Designing a nanobody against archaeal ribosomal protein eL30

The target, large ribosomal subunit protein eL30 from Archaea: MDVNRALRTVVLTGKAHIGIEQAKKAAKSGKAKMFVVAKNIKKEELETLKKLTKVPIYNYEGNNIQLGAACGKPFAISTLTIIEPGESNIMSLVS

The starting design, a nanobody (VHH): EVQLVESGGGLVQAGGSLRLSCVASGITSGLIIAAWYRQPPGNERDWVATIGRRRIKYADSVKGRFTVSRDNAKNTLYLQMNSLEPEDTATYYCWDFDTDIWGQGTLVTVSS

Modelled complex:
Amino acid sequence: MDVNRALRTVVLTGKAHIGIEQAKKAAKSGKAKMFVVAKNIKKEELETLKKLTKVPIYNYEGNNIQLGAACGKPFAISTLTIIEPGESNIMSLVS
Amino acid sequence: EVQLVESGGGLVQAGGSLRLSCVASGITSGLIIAAWYRQPPGNERDWVATIGRRRIKYADSVKGRFTVSRDNAKNTLYLQMNSLEPEDTATYYCWDFDTDIWGQGTLVTVSS
């Protein structure tokens, strides 16, 4: 699977939120189907997210700059929350 | 070589309508996942709408007023713009995901 293409397809055809605060909100509300975290996510943020939810967390193999680029954004992304995968097969990474 | 050419821009009064076209040439599989963007004068390029194989998404600012569609036989993407407002004034671009190619843009000016 081309993970970068799958992530871009979520952004283009689905619904996703960016950042740890949006991830916490989605974890508490039960709306999240999956989280994607950058390789260099802060340990504290990752542990906080793990405590809030049982929703699968995928460890992206790149840093936050690479994850941002994979999502087609000019800024770094440490945490991406997938609400709706759209036309992406990204959910196969956690099933 | 794949190219995207937008057309249909022009000057229109507020409340009016325009239909933009984006023709893909050079072929084989263009505009499968595609999008419209716009760049208001002096501002950043903003996302307007995306059309995929099964899904269509709109920016909140255009939802209910703009409709994107595709004619696969003609390799053409359309943007129907209704109830135009002065804030819709921008250069409109189409973009193809698979090729990462942008068109040259077509200018839409909405006068009050």

Residues are numbered sequentially along each chain, not by an antibody scheme. The site on the target has a helical part, comprising Arg5, Arg8, Thr9, Val11, Leu12 and Thr13, and a loop part, comprising Gly14, Gly86 and Glu87. All structures and effects described here are computational predictions, judged at the binding interface, and none has been measured.

At the start, the binder's Ile33 in CDR1, Thr50 in CDR2, and Trp95 and Phe97 in CDR3 gather around the target's Leu12. Trp95 also lies against the target's Arg8, Phe97 lies against Arg5 and Arg8, and the binder's Asp98 forms a salt bridge with Arg5. In CDR2, the backbone of arginines 53 to 55 hydrogen-bonds to the target's Glu87, while Lys57 reaches the target's backbone at Val11 and Gly14.

The first step introduces R55H in CDR2, and the modelled interface improves. The arginine rested on the target's Gly86 and Glu87 and bonded to Glu87 through its backbone. Histidine preserves these contacts, adds a side-chain hydrogen bond to Glu87 and also touches the target's Thr13, although the binder's Arg54 stops packing against Glu87. A compact polar ring probably fits between helix and loop better than a long, flexible chain. This variant becomes the working design.

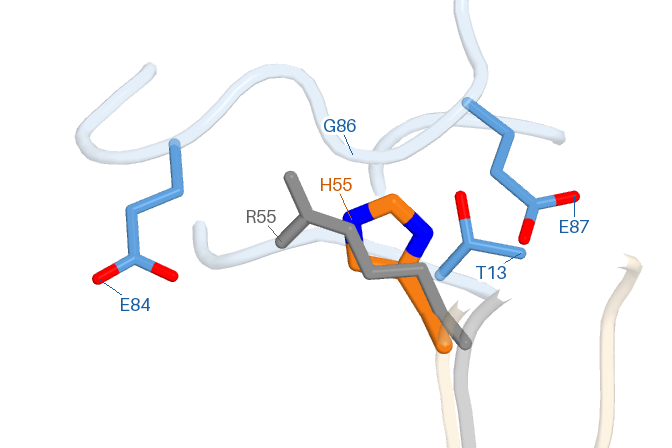
R55H is shown with the old side chain in gray, the new one in orange, and the target's Thr13, Glu84, Gly86 and Glu87 in blue. Only one of the repeated predictions is pictured each time, with dashes for its possible hydrogen bonds; only those that persist from model to model count as bonds in the text.

Next comes W95F in CDR3, which is predicted to impair binding severely. Tryptophan covered the target's Arg8 and Leu12, whereas phenylalanine only grazes Arg8, and the binder's Lys57 also loses touch with Leu12. With its present neighbours, the smaller ring apparently cannot make up the lost surface. The working design keeps Trp95.

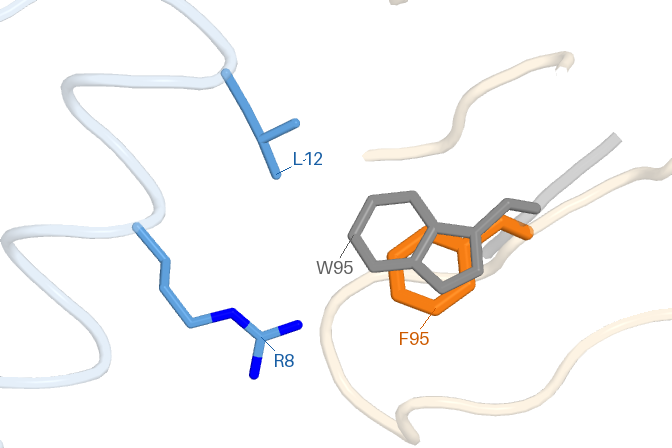
W95F is shown beside the target's Arg8 and Leu12.

With I33T in CDR1 and R53K in CDR2 together, the design is predicted to bind more weakly. Isoleucine lay against the target's Leu12 and Thr13, but the shorter, more polar threonine merely brushes Thr13 and Glu87. Lysine retains the backbone hydrogen bond from position 53 to Glu87. Lost hydrophobic contact is a plausible cause, though the two mutations are not separated here. Neither is kept.

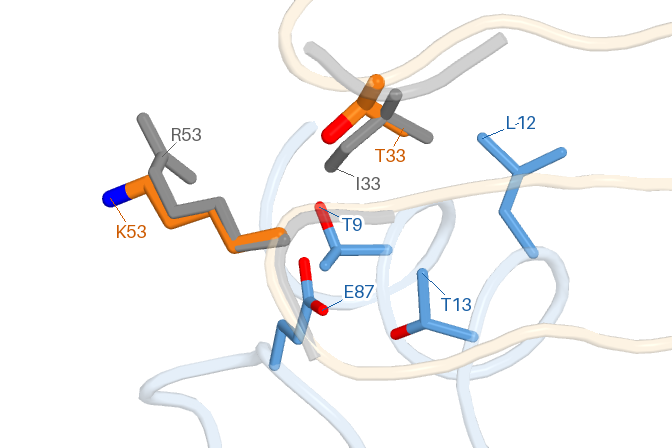
I33T and R53K are shown with the target's Thr9, Leu12, Thr13 and Glu87.

The mutation I33W has a strongly negative predicted effect. Where isoleucine fitted against the target's Leu12 and Thr13, tryptophan leaves the complex without a reliable pose, so its contacts cannot be described. The large indole may be too bulky for this space, and Ile33 stays.

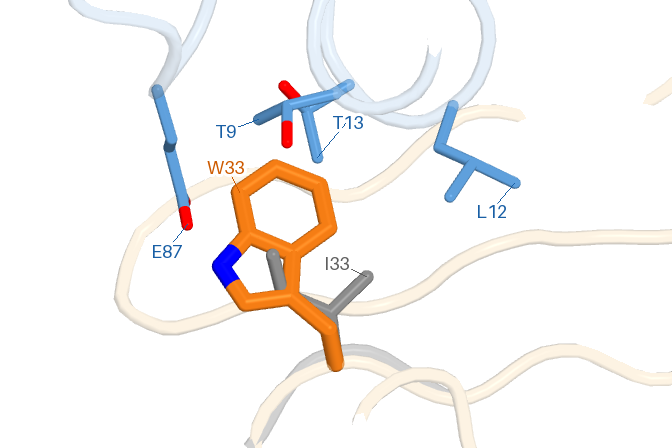
The I33W variant is laid onto the earlier pose, near the target's Thr9, Leu12, Thr13 and Glu87.

Reversing a charge in CDR2 with R54D leaves predicted binding essentially unchanged. Aspartate makes the same backbone hydrogen bond to the target's Glu87 that arginine did, while bringing a negative charge close to that glutamate. The tolerance suggests that this position contributes mainly through its main chain. With nothing gained, the working design retains Arg54.

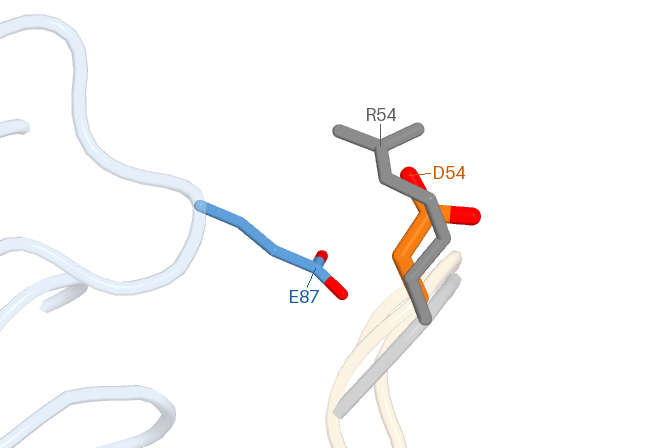
R54D is shown next to the target's Glu87.

The following step makes T50I in CDR2, and the modelled interaction gets weaker. Both side chains touch the target's Leu12, but the surroundings shift. The binder's Ile33 loses Thr13, and Lys57 gives up its packing on Leu12 and Thr13 while gaining a hydrogen bond to the Leu12 backbone. Isoleucine might seem a natural partner for leucine, yet its extra bulk seems to unsettle the neighbours. Thr50 is retained.

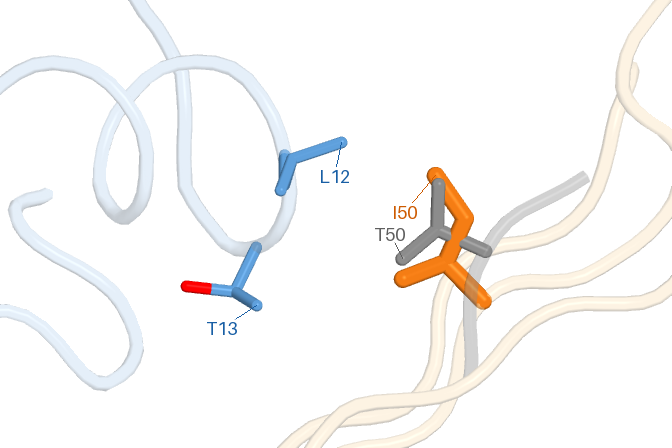
T50I is shown with the target's Leu12 and Thr13.

Returning to CDR1, I33R makes the modelled interface deteriorate sharply. The packing of isoleucine on the target's Leu12 and Thr13 gives way to a complex that cannot be placed with confidence. A long, charged side chain is probably hard to accommodate against a leucine, even with the target's acidic Glu87 nearby. The mutation is dropped.

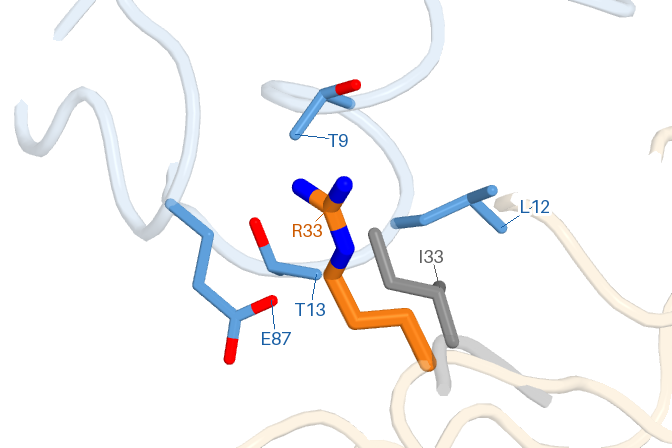
I33R is shown among the target's Thr9, Leu12, Thr13 and Glu87.

The pair I33P and T50P is predicted to bind far more weakly. Both original residues touched the target's Leu12, and the variant has no dependable pose. Proline restricts the backbone and lacks an amide hydrogen, so it could distort the strands that support CDR1 and CDR2. Either mutation or both may be responsible, and both are discarded.

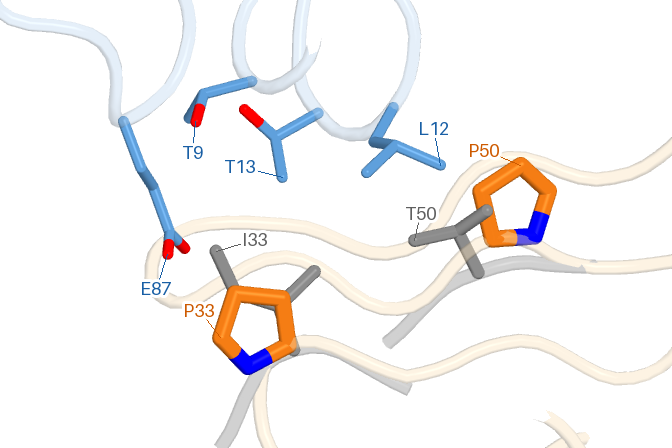
The variant with I33P and T50P is laid onto the earlier pose, beside the target's Thr9, Leu12, Thr13 and Glu87.

Combining G52R and R53K in CDR2 gives a large negative predicted effect. Gly52 lay just within reach of the target's Glu87, and Arg53 bonded to it through the backbone, but the variant yields no trustworthy arrangement. Lys53 kept that bond in an earlier step, which casts suspicion on replacing a tiny glycine with arginine, without proving it the cause. The working design is unchanged.

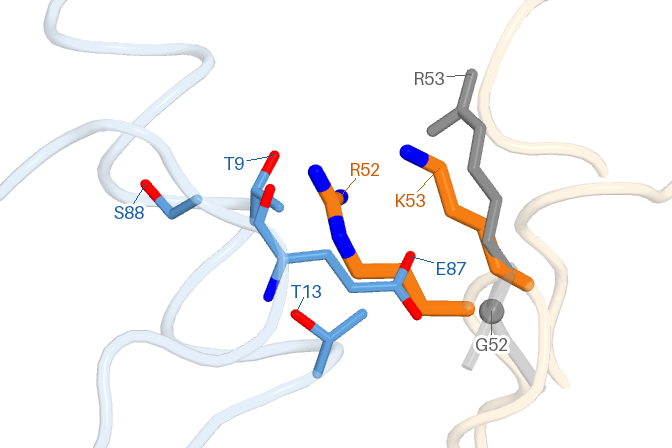
The variant with G52R and R53K is laid onto the earlier pose, with the target's Thr9, Thr13, Glu87 and Ser88.

Shortening a CDR2 side chain with K57A is predicted to impair binding greatly. Lysine ran along the target's Leu12 and Thr13 and hydrogen-bonded to the backbone of Val11 and Gly14. Alanine scarcely reaches Leu12. Carbonyl groups at the end of a helix are good partners for a positively charged amine, and a methyl group offers neither the reach nor the bonding, which likely explains the loss. Lys57 remains.

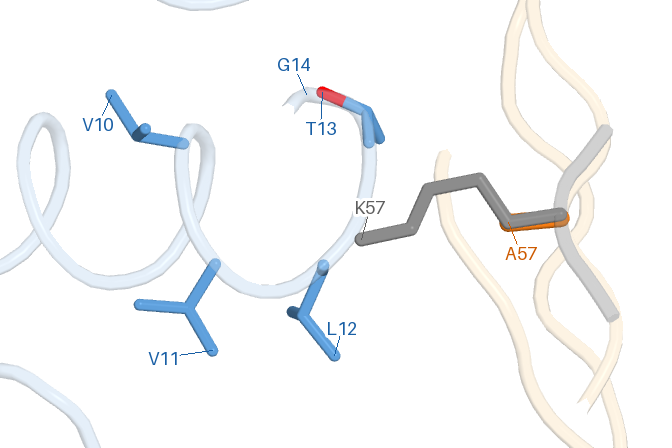
K57A is shown with the target's residues Val10 to Gly14.

In CDR3, F97V weakens the modelled interaction. Like phenylalanine, valine contacts the target's Arg5, Arg8 and Leu12, and it adds Thr9 and a backbone hydrogen bond to Arg8. The binder's Arg54 and Trp95 also gain packing, on the target's Glu87 and Gly72 respectively. However, Ile33 loses Thr13, and Lys57 loses both Leu12 and its bond to Val11. These mixed changes do not clearly explain the result. The mutation is not adopted at this step.

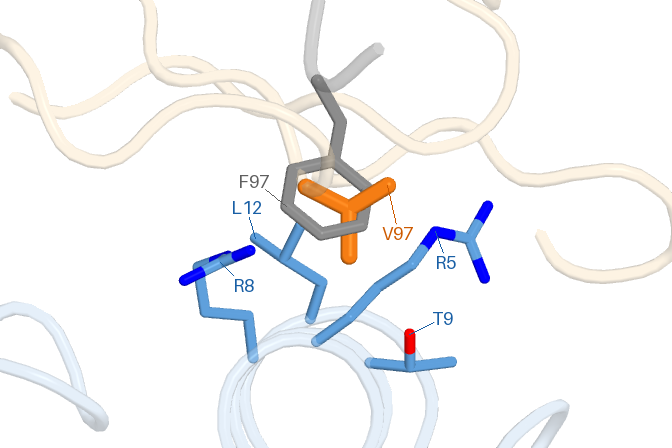
F97V is shown against the target's Arg5, Arg8, Thr9 and Leu12.

When W95F and F97V are made together, the design is predicted to bind more tightly, although each was unfavorable alone. Phe95 now takes over the tryptophan's packing on the target's Arg8 and Leu12, while Val97 keeps only the Arg5 contact of the former phenylalanine. The binder's Ala35 comes to rest on Leu12, and the backbone of Asp98 bonds to Arg5.

The losses at Ile33 and Lys57 seen with F97V alone recur, so they cannot by themselves decide the outcome. One reading is that shrinking both side chains lets the target helix settle differently, with Leu12 reaching Ala35. The benefit belongs to the pair, which joins His55 in the working design.

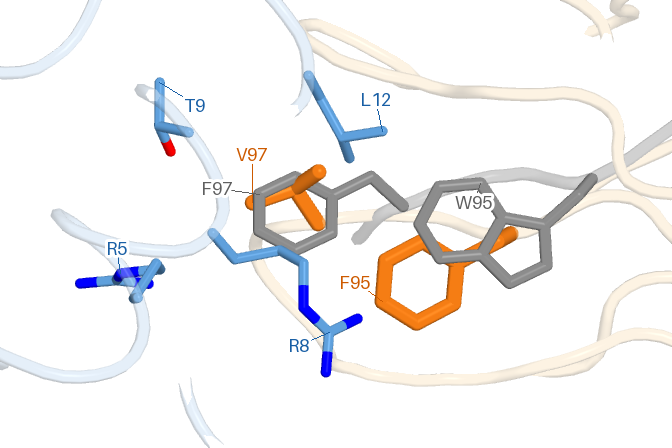
W95F and F97V are shown with the target's Arg5, Arg8, Thr9 and Leu12.

From this design, I33S with F95V causes the modelled interface to deteriorate badly. By now Ile33 only skims the target's Thr9, Thr13 and Glu87, while Phe95 lies against Arg8 and Leu12. With both made smaller, no convincing pose emerges. Too little hydrophobic surface may remain, but the blame cannot be divided between the mutations. Neither is carried forward.

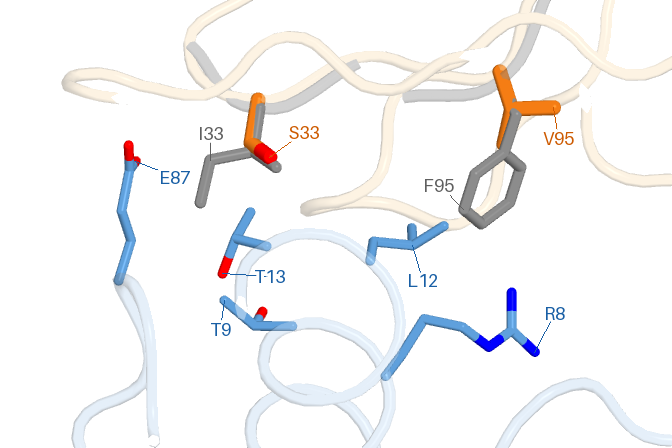
The variant with I33S and F95V is laid onto the earlier pose, near the target's Arg8, Thr9, Leu12, Thr13 and Glu87.

For I33H, the predicted effect is negative. In place of the light contacts of isoleucine, histidine packs against the target's Glu87 and hydrogen-bonds to it, and the binder's Lys57 regains its bond to the Val11 backbone. Meanwhile, Ala35 parts from the target's Leu12. The new polar contacts seem not to repay the poorer enclosure of that leucine, so Ile33 stays.

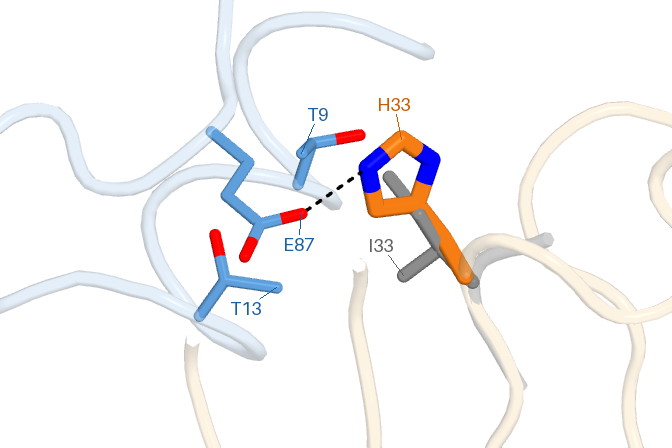
I33H is shown with the target's Thr9, Thr13 and Glu87.

The mutation T50N is predicted to bind much more weakly. In the working design, Thr50 both touches the target's Leu12 and hydrogen-bonds to its backbone, and asparagine does the same. The differences lie elsewhere: the binder's Ala35 and Phe95 lose Leu12, and Lys57 loses Thr13 while gaining a bond to the Leu12 backbone. As with isoleucine, a somewhat larger residue appears to disturb the packing around it. The working design keeps threonine.

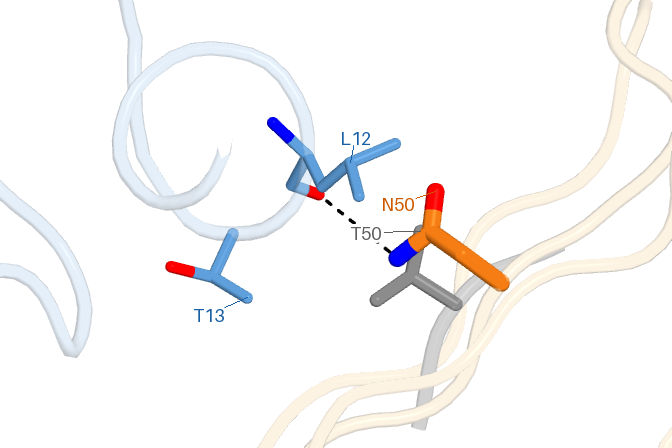
T50N is shown beside the target's Leu12 and Thr13.

At the same position, T50R also impairs predicted binding severely. Threonine's packing and hydrogen bond at the target's Leu12 are replaced by an uncertain pose. This fits the idea of a tight space with no room for a long, charged side chain, and the mutation is set aside.

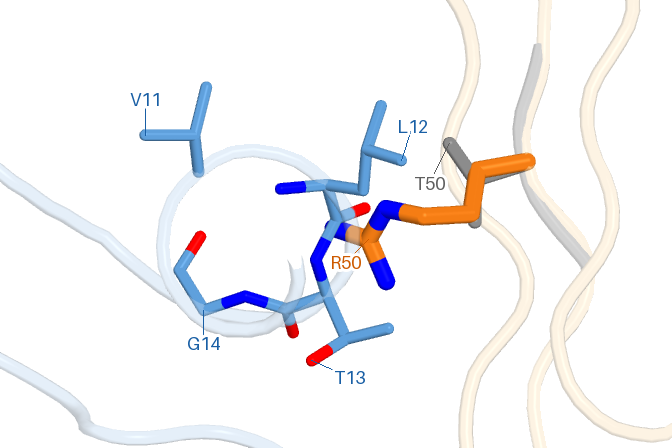
The T50R variant is laid onto the earlier pose, with the target's Val11, Leu12, Thr13 and Gly14.

With G52S in CDR2 and V97R in CDR3, the modelled interaction becomes far weaker. Serine hydrogen-bonds to the target's Glu87, which glycine hardly touched. Arginine keeps valine's contact with Arg5, reaches Leu12 and bonds to Thr9, but sets its positive charge beside that of Arg5. The binder's Tyr37 gains contact with Leu12 as Ala35 loses it, and His55 comes away from Thr13 and Gly86. Repulsion and disturbed packing could both contribute, and neither mutation is tested alone. Both are rejected.

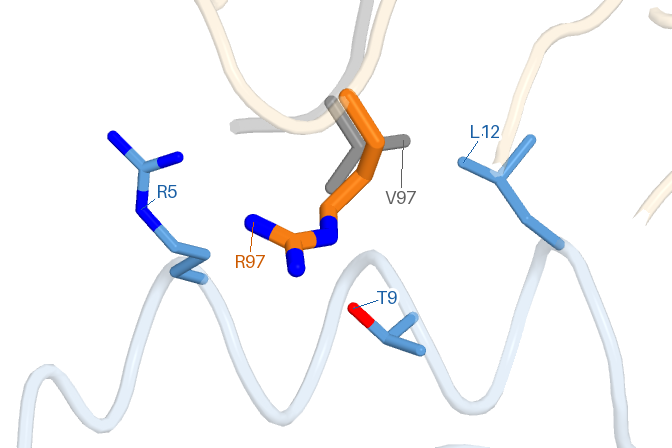
V97R is shown with the target's Arg5, Thr9 and Leu12.

The best design overall carries R55H, W95F and F97V. It is predicted to bind far more tightly than the starting design, and its interface is modelled with confidence.

The final sequence: EVQLVESGGGLVQAGGSLRLSCVASGITSGLIIAAWYRQPPGNERDWVATIGRRHIKYADSVKGRFTVSRDNAKNTLYLQMNSLEPEDTATYYCFDVDTDIWGQGTLVTVSS

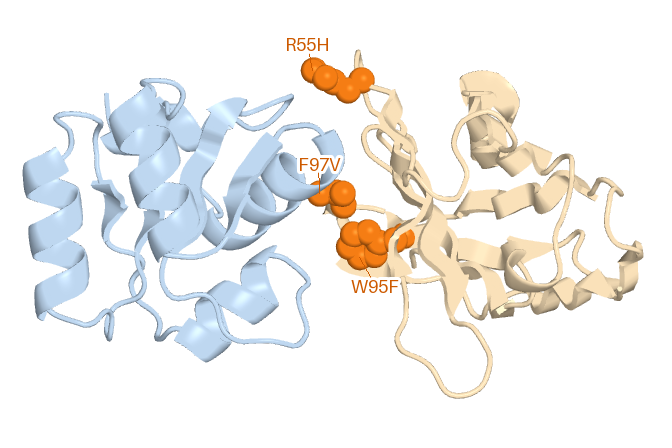
The whole final complex has the target in pale blue, the binder in pale orange, and the side chains that differ from the start as orange spheres.

The predictions favor a binder that closely surrounds the target's Leu12, using the small Ala35, the framework residue Trp47, Thr50 and the aromatic Phe95. Position 50 does best with a short side chain that can both pack and bond to the target's backbone, and position 33 with a medium-sized aliphatic one. Positions 95 and 97 are best chosen together, with phenylalanine against the target's Arg8 and Leu12 and valine against Arg5, which the backbone of Asp98 also holds.

On the polar side, the predictions favor a CDR2 backbone that bonds to the target's Glu87 from positions 53 to 55, a histidine at 55 that spans Thr13 and Glu87, and a long lysine at 57 that reaches the Gly14 backbone. The side chain at 54 seems to matter little. The models argue against bulky or charged residues at 33 and 50 and against shortening Lys57. With less certainty, since these came in pairs, they also discourage prolines at 33 and 50, replacing Gly52, and a positive charge beside the target's Arg5. An added hydrogen bond is not favored when it comes at the cost of packing around Leu12.